The site treated here, on the ribosome maturation factor RimP from an unclassified Ignavibacteria, poses a mixed chemical problem. One helix offers a small nonpolar patch, Val49, Cys52 and Ala53, which then gives way to polar and charged residues, Ser56, Arg57, Asn60 and Glu64. Beside it runs a strand, Tyr73 to Ser78, whose backbone can hydrogen-bond with a strand from a partner and whose side chains include Arg74 and Glu76. A loop, Ser79 to Val82, and the nearby Arg98 complete the surface. A binder must therefore cover a little grease, pair with a strand and answer charges of both signs.

Target, possibly one domain of the protein: MQLVEKKIVNITKAIIDQNGLLLIDFIFRGFHNSTVIEVYVDGEKGVSVEDCAKVSREINELIEAENLIESAYRLEVSSPGVDKPLVFLKQFTKHINRNFDLQLAEESGTNKKVVGKLLAVEGENLIFLIHQKEVVVPFNKIKKAKVIISFS

The binder was a designed miniprotein of 71 residues.

Starting design: MKKKLVFIVELSPDGYAFVTPYIEDEETGKLERDEDIPIRVFLIRNPEDAEELEEKLRRLGADEIRIELRR

Modelled complex:
Amino acid sequence: MQLVEKKIVNITKAIIDQNGLLLIDFIFRGFHNSTVIEVYVDGEKGVSVEDCAKVSREINELIEAENLIESAYRLEVSSPGVDKPLVFLKQFTKHINRNFDLQLAEESGTNKKVVGKLLAVEGENLIFLIHQKEVVVPFNKIKKAKVIISFS
Amino acid sequence: MKKKLVFIVELSPDGYAFVTPYIEDEETGKLERDEDIPIRVFLIRNPEDAEELEEKLRRLGADEIRIELRR
């Protein structure tokens, strides 16, 4: 189980990288009679169902060709949606003008939680509107960034 | 407010289900892609997988699931 998981994670990362995409999360869990693999994929300009399908087919082909899983398994390849925090700087550009829940690192070792609107991405710096002021936030200071959606 | 969550499921000949969420305006019938809800691709190998997919979409709040064939 653990060795098989490592092999599949490595294959998944390689396939996603080769497709010019980003691996956001990978979940490998077993049920009594089956294995579930959930792969969350994103791209700088987003990700399509065709992208997810190509990744899914390539992962499945390698699992089958090398007999990596002998039991029944399910493979799901998904875009991250709003429930997955952003992991890569490349993900931010498509969310310009969205509000974010941010967790920022402070020198004290504590984290500061703030809400900000993303105005721009400049190099490795993010320009947020926080409390009506433009604030430059280096990407390496962001511990967690999650897009806020409006529900009516 | 007359909007509902519609999942369009496109089935491919090789057993994949391509799931795209939309918000439908009930007054106009217009479908708009909802980027905040994940797209998903599932491999459907047996009826149990199809049942699991349907249950998952209902738990996600599906008002309607539309099945289409993909070539």

Its strand residue Val41 lay on the nonpolar patch and paired with Val77 through the backbone, while Arg45 reached Glu64 and Asp36 reached Arg98. Structures and outcomes alike were computed with a prediction model, not measured, and real binding may differ. Each mutant was compared with the incumbent, the best design so far, and its substitutions were kept only if it was predicted to be better.

The mutant M1K/R40L was predicted to bind more tightly than the starting design, and it became the incumbent. Residue 1 had no steady contact with the target before or after. In the binder's strand, Arg40 had made only slight contact with the target's Tyr40, Val77 and Ser78, whereas Leu40 packed against Glu76. The better-seated side chain may have helped, though the two substitutions were not separated.

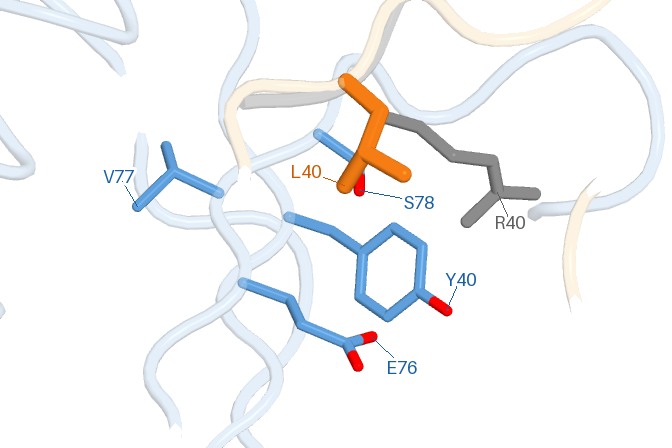
Close-up of R40L near target residues Tyr40, Glu76, Val77 and Ser78, with the old side chain in gray, the new one in orange and the target's residues in blue. These views use one predicted model apiece and draw its polar contacts as dashes; the description keeps to bonds found in a majority of the models.

S12H/L40F/L43F/D49F was far less likely to bind than the incumbent, by the model. Phe43, in the strand, packed on Asn60 and Tyr73, and Phe49, on the helix, packed on Arg74, so contact was gained at both positions. Phe40 moved its packing from Glu76 to Ser78, and His12 touched nothing steadily. Elsewhere, Tyr16 lost its hydrogen bond to Asn60. Three added aromatic rings were perhaps too bulky together, but no single one can be blamed.

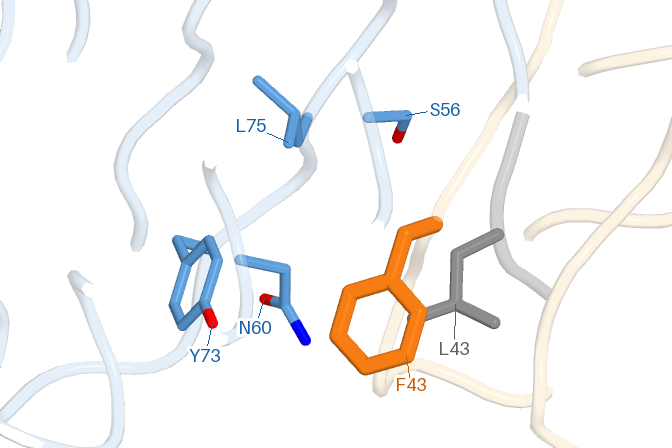
Close-up of L43F beside target residues Ser56, Asn60, Tyr73 and Leu75.

For R45L/R70L, predicted binding was reduced. The incumbent's Arg45, in the loop after the strand, formed a salt bridge with Glu64 and hydrogen bonds to Tyr73, and also packed on that ring. Leu45 kept only the packing. Arg70, near the binder's end, gave up a salt bridge with Glu50. Leucine can answer neither glutamate's charge, which probably contributed to the loss.

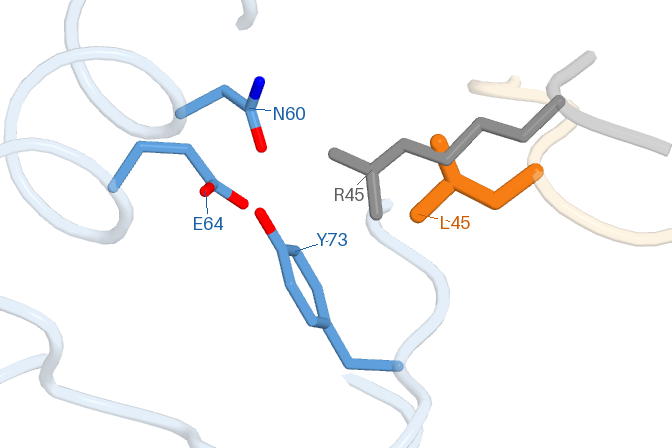
Close-up of R45L with target residues Asn60, Glu64 and Tyr73.

The mutant I37W/L40I left predicted binding about unchanged, so the incumbent stayed. In the loop before the strand, Ile37 had only grazed Ser79 and Gly81; Trp37 packed on Ile149 and Phe151. Ile40, however, lost the packing on Glu76, and neighboring Pro38 and Ile39 lost some of theirs. The new aromatic contact may simply have been offset by these losses.

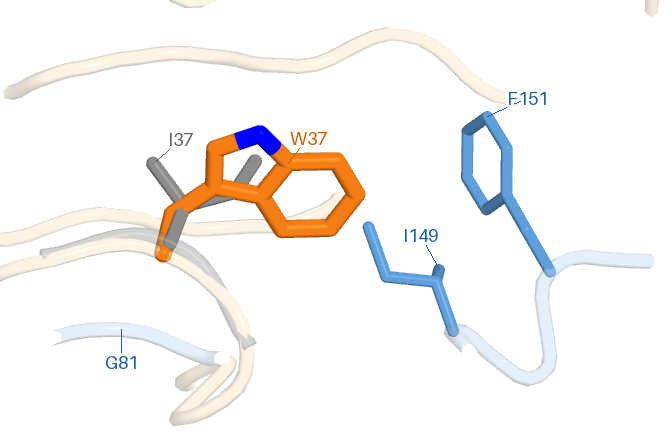
Close-up of I37W near target residues Gly81, Ile149 and Phe151.

E35Y/D36S, in the same loop, was also predicted to bind about as well as the incumbent, and was not adopted. Tyr35 made only light contact with Gly81, Ile149 and Phe151. Ser36 kept the backbone hydrogen bond and the packing with Val82 but, being uncharged, lost Asp36's salt bridge with Arg98. That salt bridge may have been worth little here, unless Tyr35 made up for it.

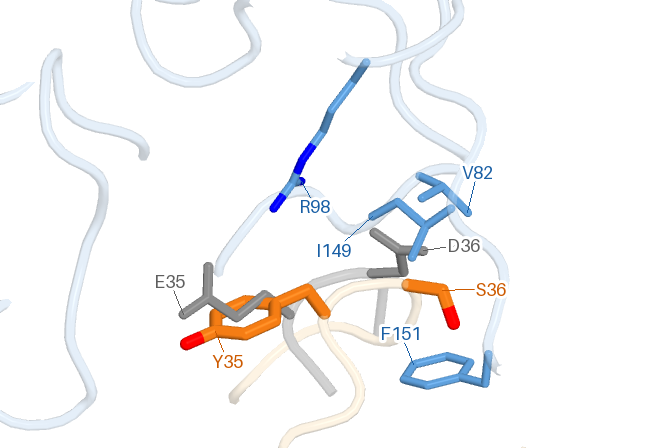
Close-up of E35Y and D36S near target residues Val82, Arg98, Ile149 and Phe151.

With D36F/R45M, predicted affinity decreased greatly. Phe36 packed on Val82 and Ile149 but lost both the backbone hydrogen bond with Val82 and the salt bridge with Arg98, although Glu35 took up a salt bridge with that arginine. Met45 lost every steady contact that Arg45 had made with Glu64 and Tyr73. Replacing two charged side chains with nonpolar ones plausibly left the target's charges poorly answered; the shares of the two are unknown.

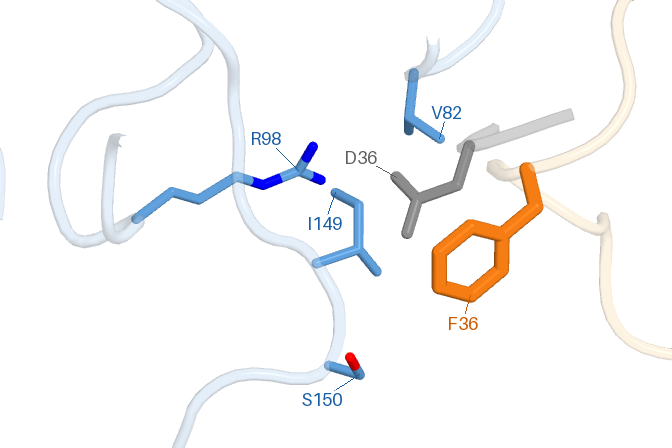
Close-up of D36F with target residues Val82, Arg98, Ile149 and Ser150.

Y16R/R45E was predicted to bind much more weakly. Position 16 lies on a strand facing the polar end of the target's helix. Arg16 gained hydrogen bonds to Ser56 and kept one to Asn60, yet the neighboring salt bridge between Asp14 and Arg57 disappeared. Glu45 barely touched Tyr73 and no longer bridged Glu64. Like charges offer a likely reason: arginine was placed beside Arg57, and glutamate near Glu64.

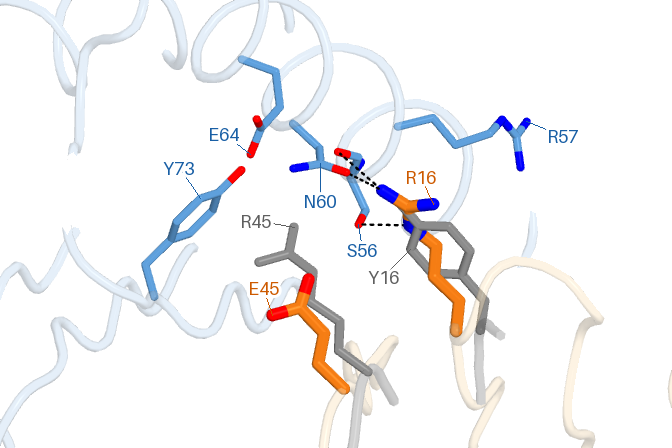
Close-up of Y16R and R45E with target residues Ser56, Arg57, Asn60, Glu64 and Tyr73.

V41A/R45N/E52R/R70I was likewise far less likely to bind, by the model, which settled on no definite placement for the mutant. Its new contacts therefore cannot be read. In the incumbent, Val41 covered Val49, Cys52 and Ala53, Arg45 held Glu64 and Tyr73, Glu52 on the helix packed on Arg74, and Arg70 bridged Glu50. Alanine is smaller, and the other three changes removed or reversed a charge; any of these could have mattered.

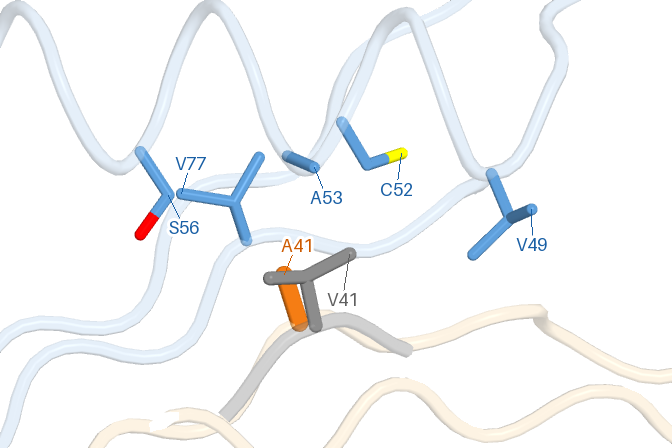
Close-up of V41A beside target residues Val49, Cys52, Ala53, Ser56 and Val77.

S12Y/F42R was predicted to improve binding and became the new incumbent. Tyr12 made no steady contact with the target. On the strand, Phe42 had packed on Arg74 and Glu76; Arg42 kept that packing and added a salt bridge with Glu76, despite lying close to the like-charged Arg74. The new charge pairing is a reasonable explanation. Arg70's salt bridge with Glu50 was lost, evidently without preventing the predicted gain.

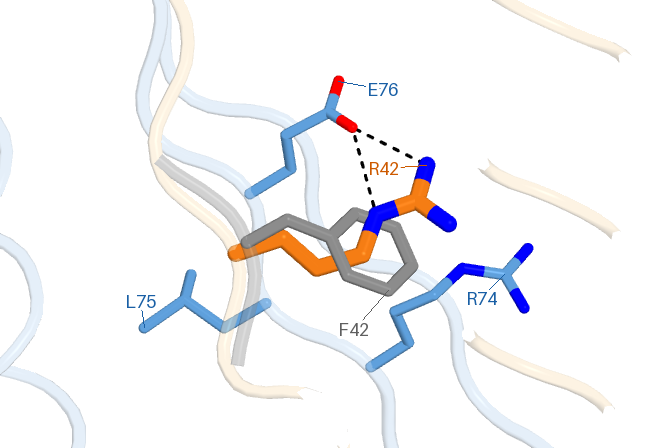
Close-up of F42R with target residues Arg74, Leu75 and Glu76.

Measured against this new incumbent, D34F/I39V left predicted binding essentially level and was set aside. Phe34, in the loop, packed on Ile149 and Phe151, where Asp34 had touched nothing steadily. Val39 kept its backbone hydrogen bonds to Ser79 and its packing on Val49, but lost contact with Val47, Ser48 and Cys52. Valine is smaller than isoleucine, so less contact was to be expected, and the added phenylalanine may have compensated.

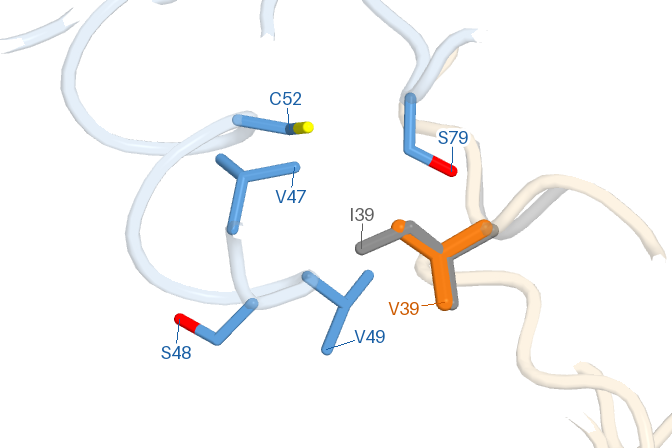
Close-up of I39V among target residues Val47, Ser48, Val49, Cys52 and Ser79.

V41I/D49Q was predicted to impair binding. Ile41 actually touched more of the target's helix than Val41 had, adding Val49 and Ser56 while keeping the backbone pairing with Val77. On the binder's helix, Gln49 only brushed Tyr73 and Arg74, where Asp49 had formed a salt bridge with Arg74. The loss of that charge is one plausible cause, though the larger residue at 41 may not have been harmless.

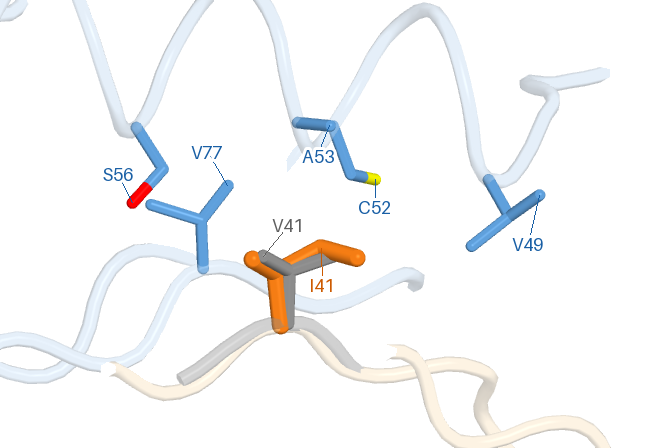
Close-up of V41I with target residues Val49, Cys52, Ala53, Ser56 and Val77.

The mutant R42N/D49E was predicted to bind far more weakly, again without a definite placement. The incumbent's Arg42 had bridged Glu76 and its Asp49 had bridged Arg74. Because glutamate keeps the negative charge at 49 while asparagine removes the positive one at 42, the change at 42 is the likelier culprit, but the contacts cannot confirm this.

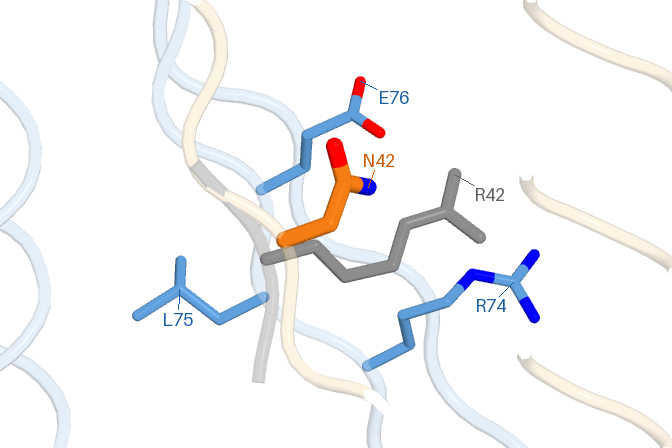
Close-up of R42N, laid onto the earlier design's pose, with target residues Arg74, Leu75 and Glu76.

For I37E/V41F/R45K/D49G, predicted binding fell sharply. Phe41 still covered the nonpolar patch and kept its backbone pairing. Lys45 kept the salt bridge with Glu64 and a hydrogen bond to Tyr73 but lost the packing on that ring. Glu37 made only slight contact, and Gly49, with no side chain, touched nothing steadily. The missing Asp49 salt bridge with Arg74 may have contributed, but it hardly accounts for so large a drop alone.

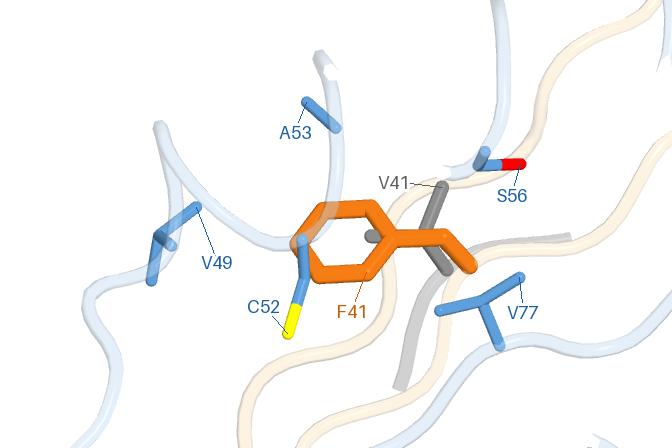
Close-up of V41F with target residues Val49, Cys52, Ala53, Ser56 and Val77.

I39M/E52N was about as likely to bind as the incumbent, by the model, and was not carried forward. Met39 kept the backbone hydrogen bonds to Ser79 and most of the packing, losing only Cys52. On the helix, Asn52 exchanged Glu52's salt bridge with Arg74 for a hydrogen bond, while Asp49 lost its own salt bridge there. Asparagine's polarity perhaps kept Arg74 sufficiently satisfied.

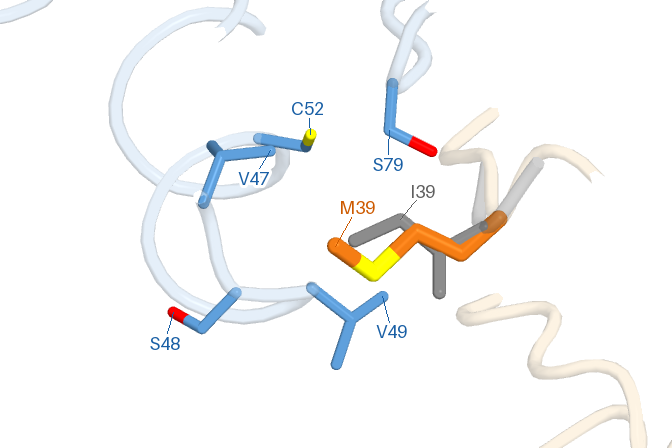
Close-up of I39M among target residues Val47, Ser48, Val49, Cys52 and Ser79.

V41Y/R42H/R45F/D49N was predicted to impair binding severely, and no definite placement emerged. These substitutions replaced the valine on the nonpolar patch and three charged residues that had bridged Glu76, Glu64 and Arg74. Weakened charge pairing is a fair suspicion, but with four changes and no readable contacts, the cause stays open.

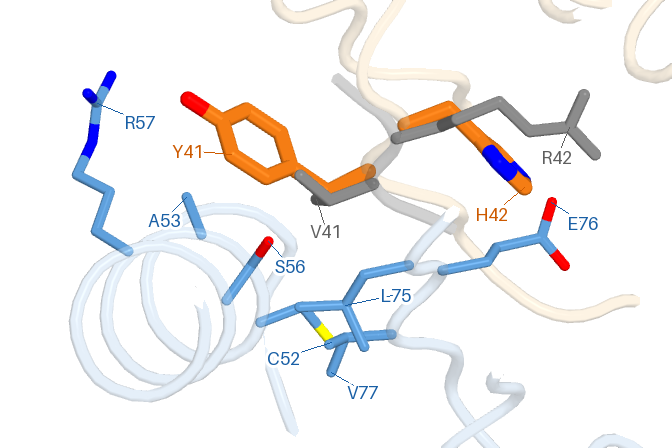
Close-up of V41Y and R42H, laid onto the earlier design's pose, with target residues Cys52, Ala53, Ser56, Arg57, Leu75, Glu76 and Val77.

With D36E/R45Q, predicted affinity again dropped by a wide margin. Glu36 kept the backbone hydrogen bond and packing with Val82 and added Phe151, but the longer acid lost the salt bridge with Arg98. Gln45 barely touched Tyr73 and lost the salt bridge with Glu64. Glutamine is polar but uncharged, so it was probably a poor substitute for arginine beside a glutamate.

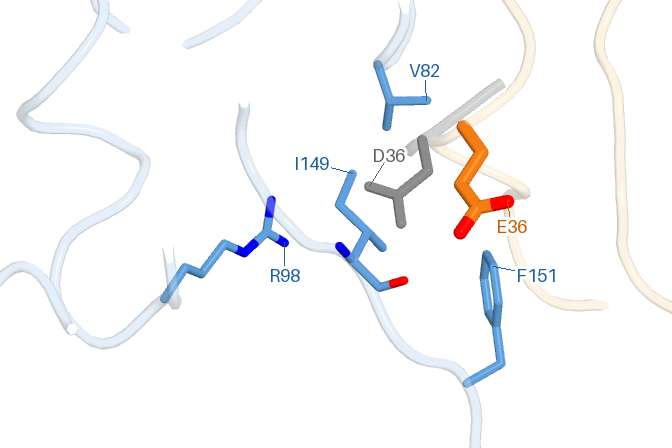
Close-up of D36E with target residues Val82, Arg98, Ile149 and Phe151.

F18M/P38Y was predicted to bind more weakly than the incumbent. Met18, on the strand beside Tyr16, still packed on Val49 and Ala53. Tyr38, in the loop, gained a hydrogen bond to Ser78 and packing on Ser78 and Pro80. Meanwhile Asp36 lost its backbone hydrogen bond and packing with Val82. The bulkier tyrosine may have disturbed this neighbor, outweighing its own contacts.

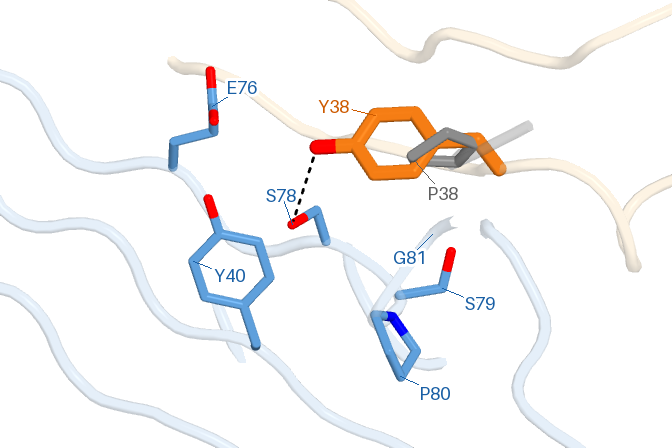
Close-up of P38Y with target residues Tyr40, Glu76, Ser78, Ser79, Pro80 and Gly81.

Y16F/F18Y/I39V/L40R was predicted to bind more tightly and replaced the incumbent. Phe16 lost the hydrogen bond to Asn60 but packed on Ser56, Arg57 and Asn60. Tyr18 kept Val49 and Ala53 and added packing and a hydrogen bond to Arg57. Val39 kept its backbone bonds to Ser79 with less packing, and Arg40 gained a salt bridge with Glu76. The new polar and charged contacts plausibly outweighed the losses, but the four effects were not separated.

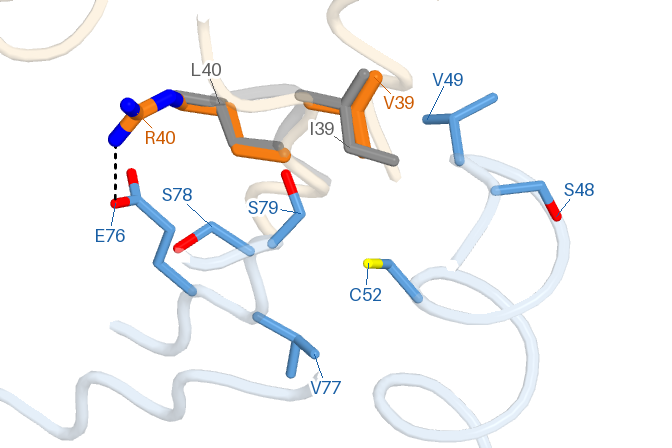
Close-up of I39V and L40R with target residues Ser48, Val49, Cys52, Glu76, Val77, Ser78 and Ser79.

That mutant was the best of the series, and its predicted binding was far better than the starting design's. Position 40 had returned to its original arginine, leaving M1K, S12Y, Y16F, F18Y, I39V and F42R as the net changes.

Final design: KKKKLVFIVELYPDGFAYVTPYIEDEETGKLERDEDIPVRVRLIRNPEDAEELEEKLRRLGADEIRIELRR

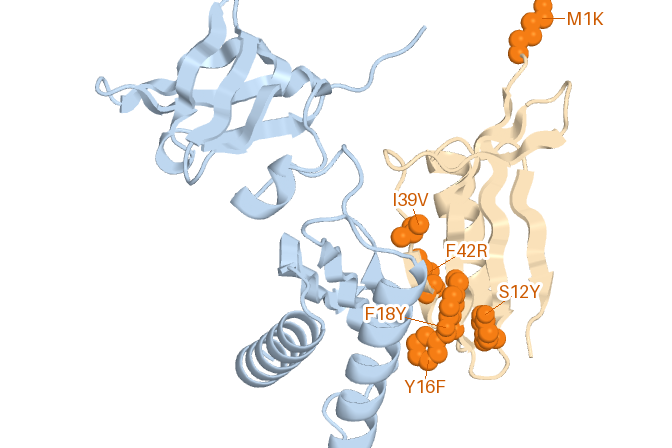
The whole final complex, with the target in pale blue, the binder in pale orange, and the side chains that differ from the start as orange spheres.

What this target wanted, so far as the predictions show, was a strand paired along Leu75 to Ser79, with charges matched on either side. They favored arginine at 45, facing Glu64 and Tyr73: all seven replacements there, even lysine, came in weaker mutants, though always with other changes. They favored arginine at 42 for Glu76; asparagine and histidine both accompanied a lost placement. Aspartate at 49, opposite Arg74, was the safest choice, but the mutant with Asn52 held level without that salt bridge. Valine at 41 suited the nonpolar patch; smaller and larger residues appeared only in weaker mutants, never alone.

Aromatic residues at 16 and 18 fitted the helix, with tyrosine at 18 able to reach Arg57. Position 39 needed chiefly its backbone bonds to Ser79, and a modest nonpolar side chain sufficed. Position 40 was less settled, since leucine and arginine each figured in an improvement. At 36, aspartate was kept, although serine was tolerated in its one mutant. The predictions advised against stripping charge from 42 and 45, placing like charges near Arg57 or Glu64, and counting on extra aromatic bulk in the loop: reaching Ile149 and Phe151 brought no predicted gain.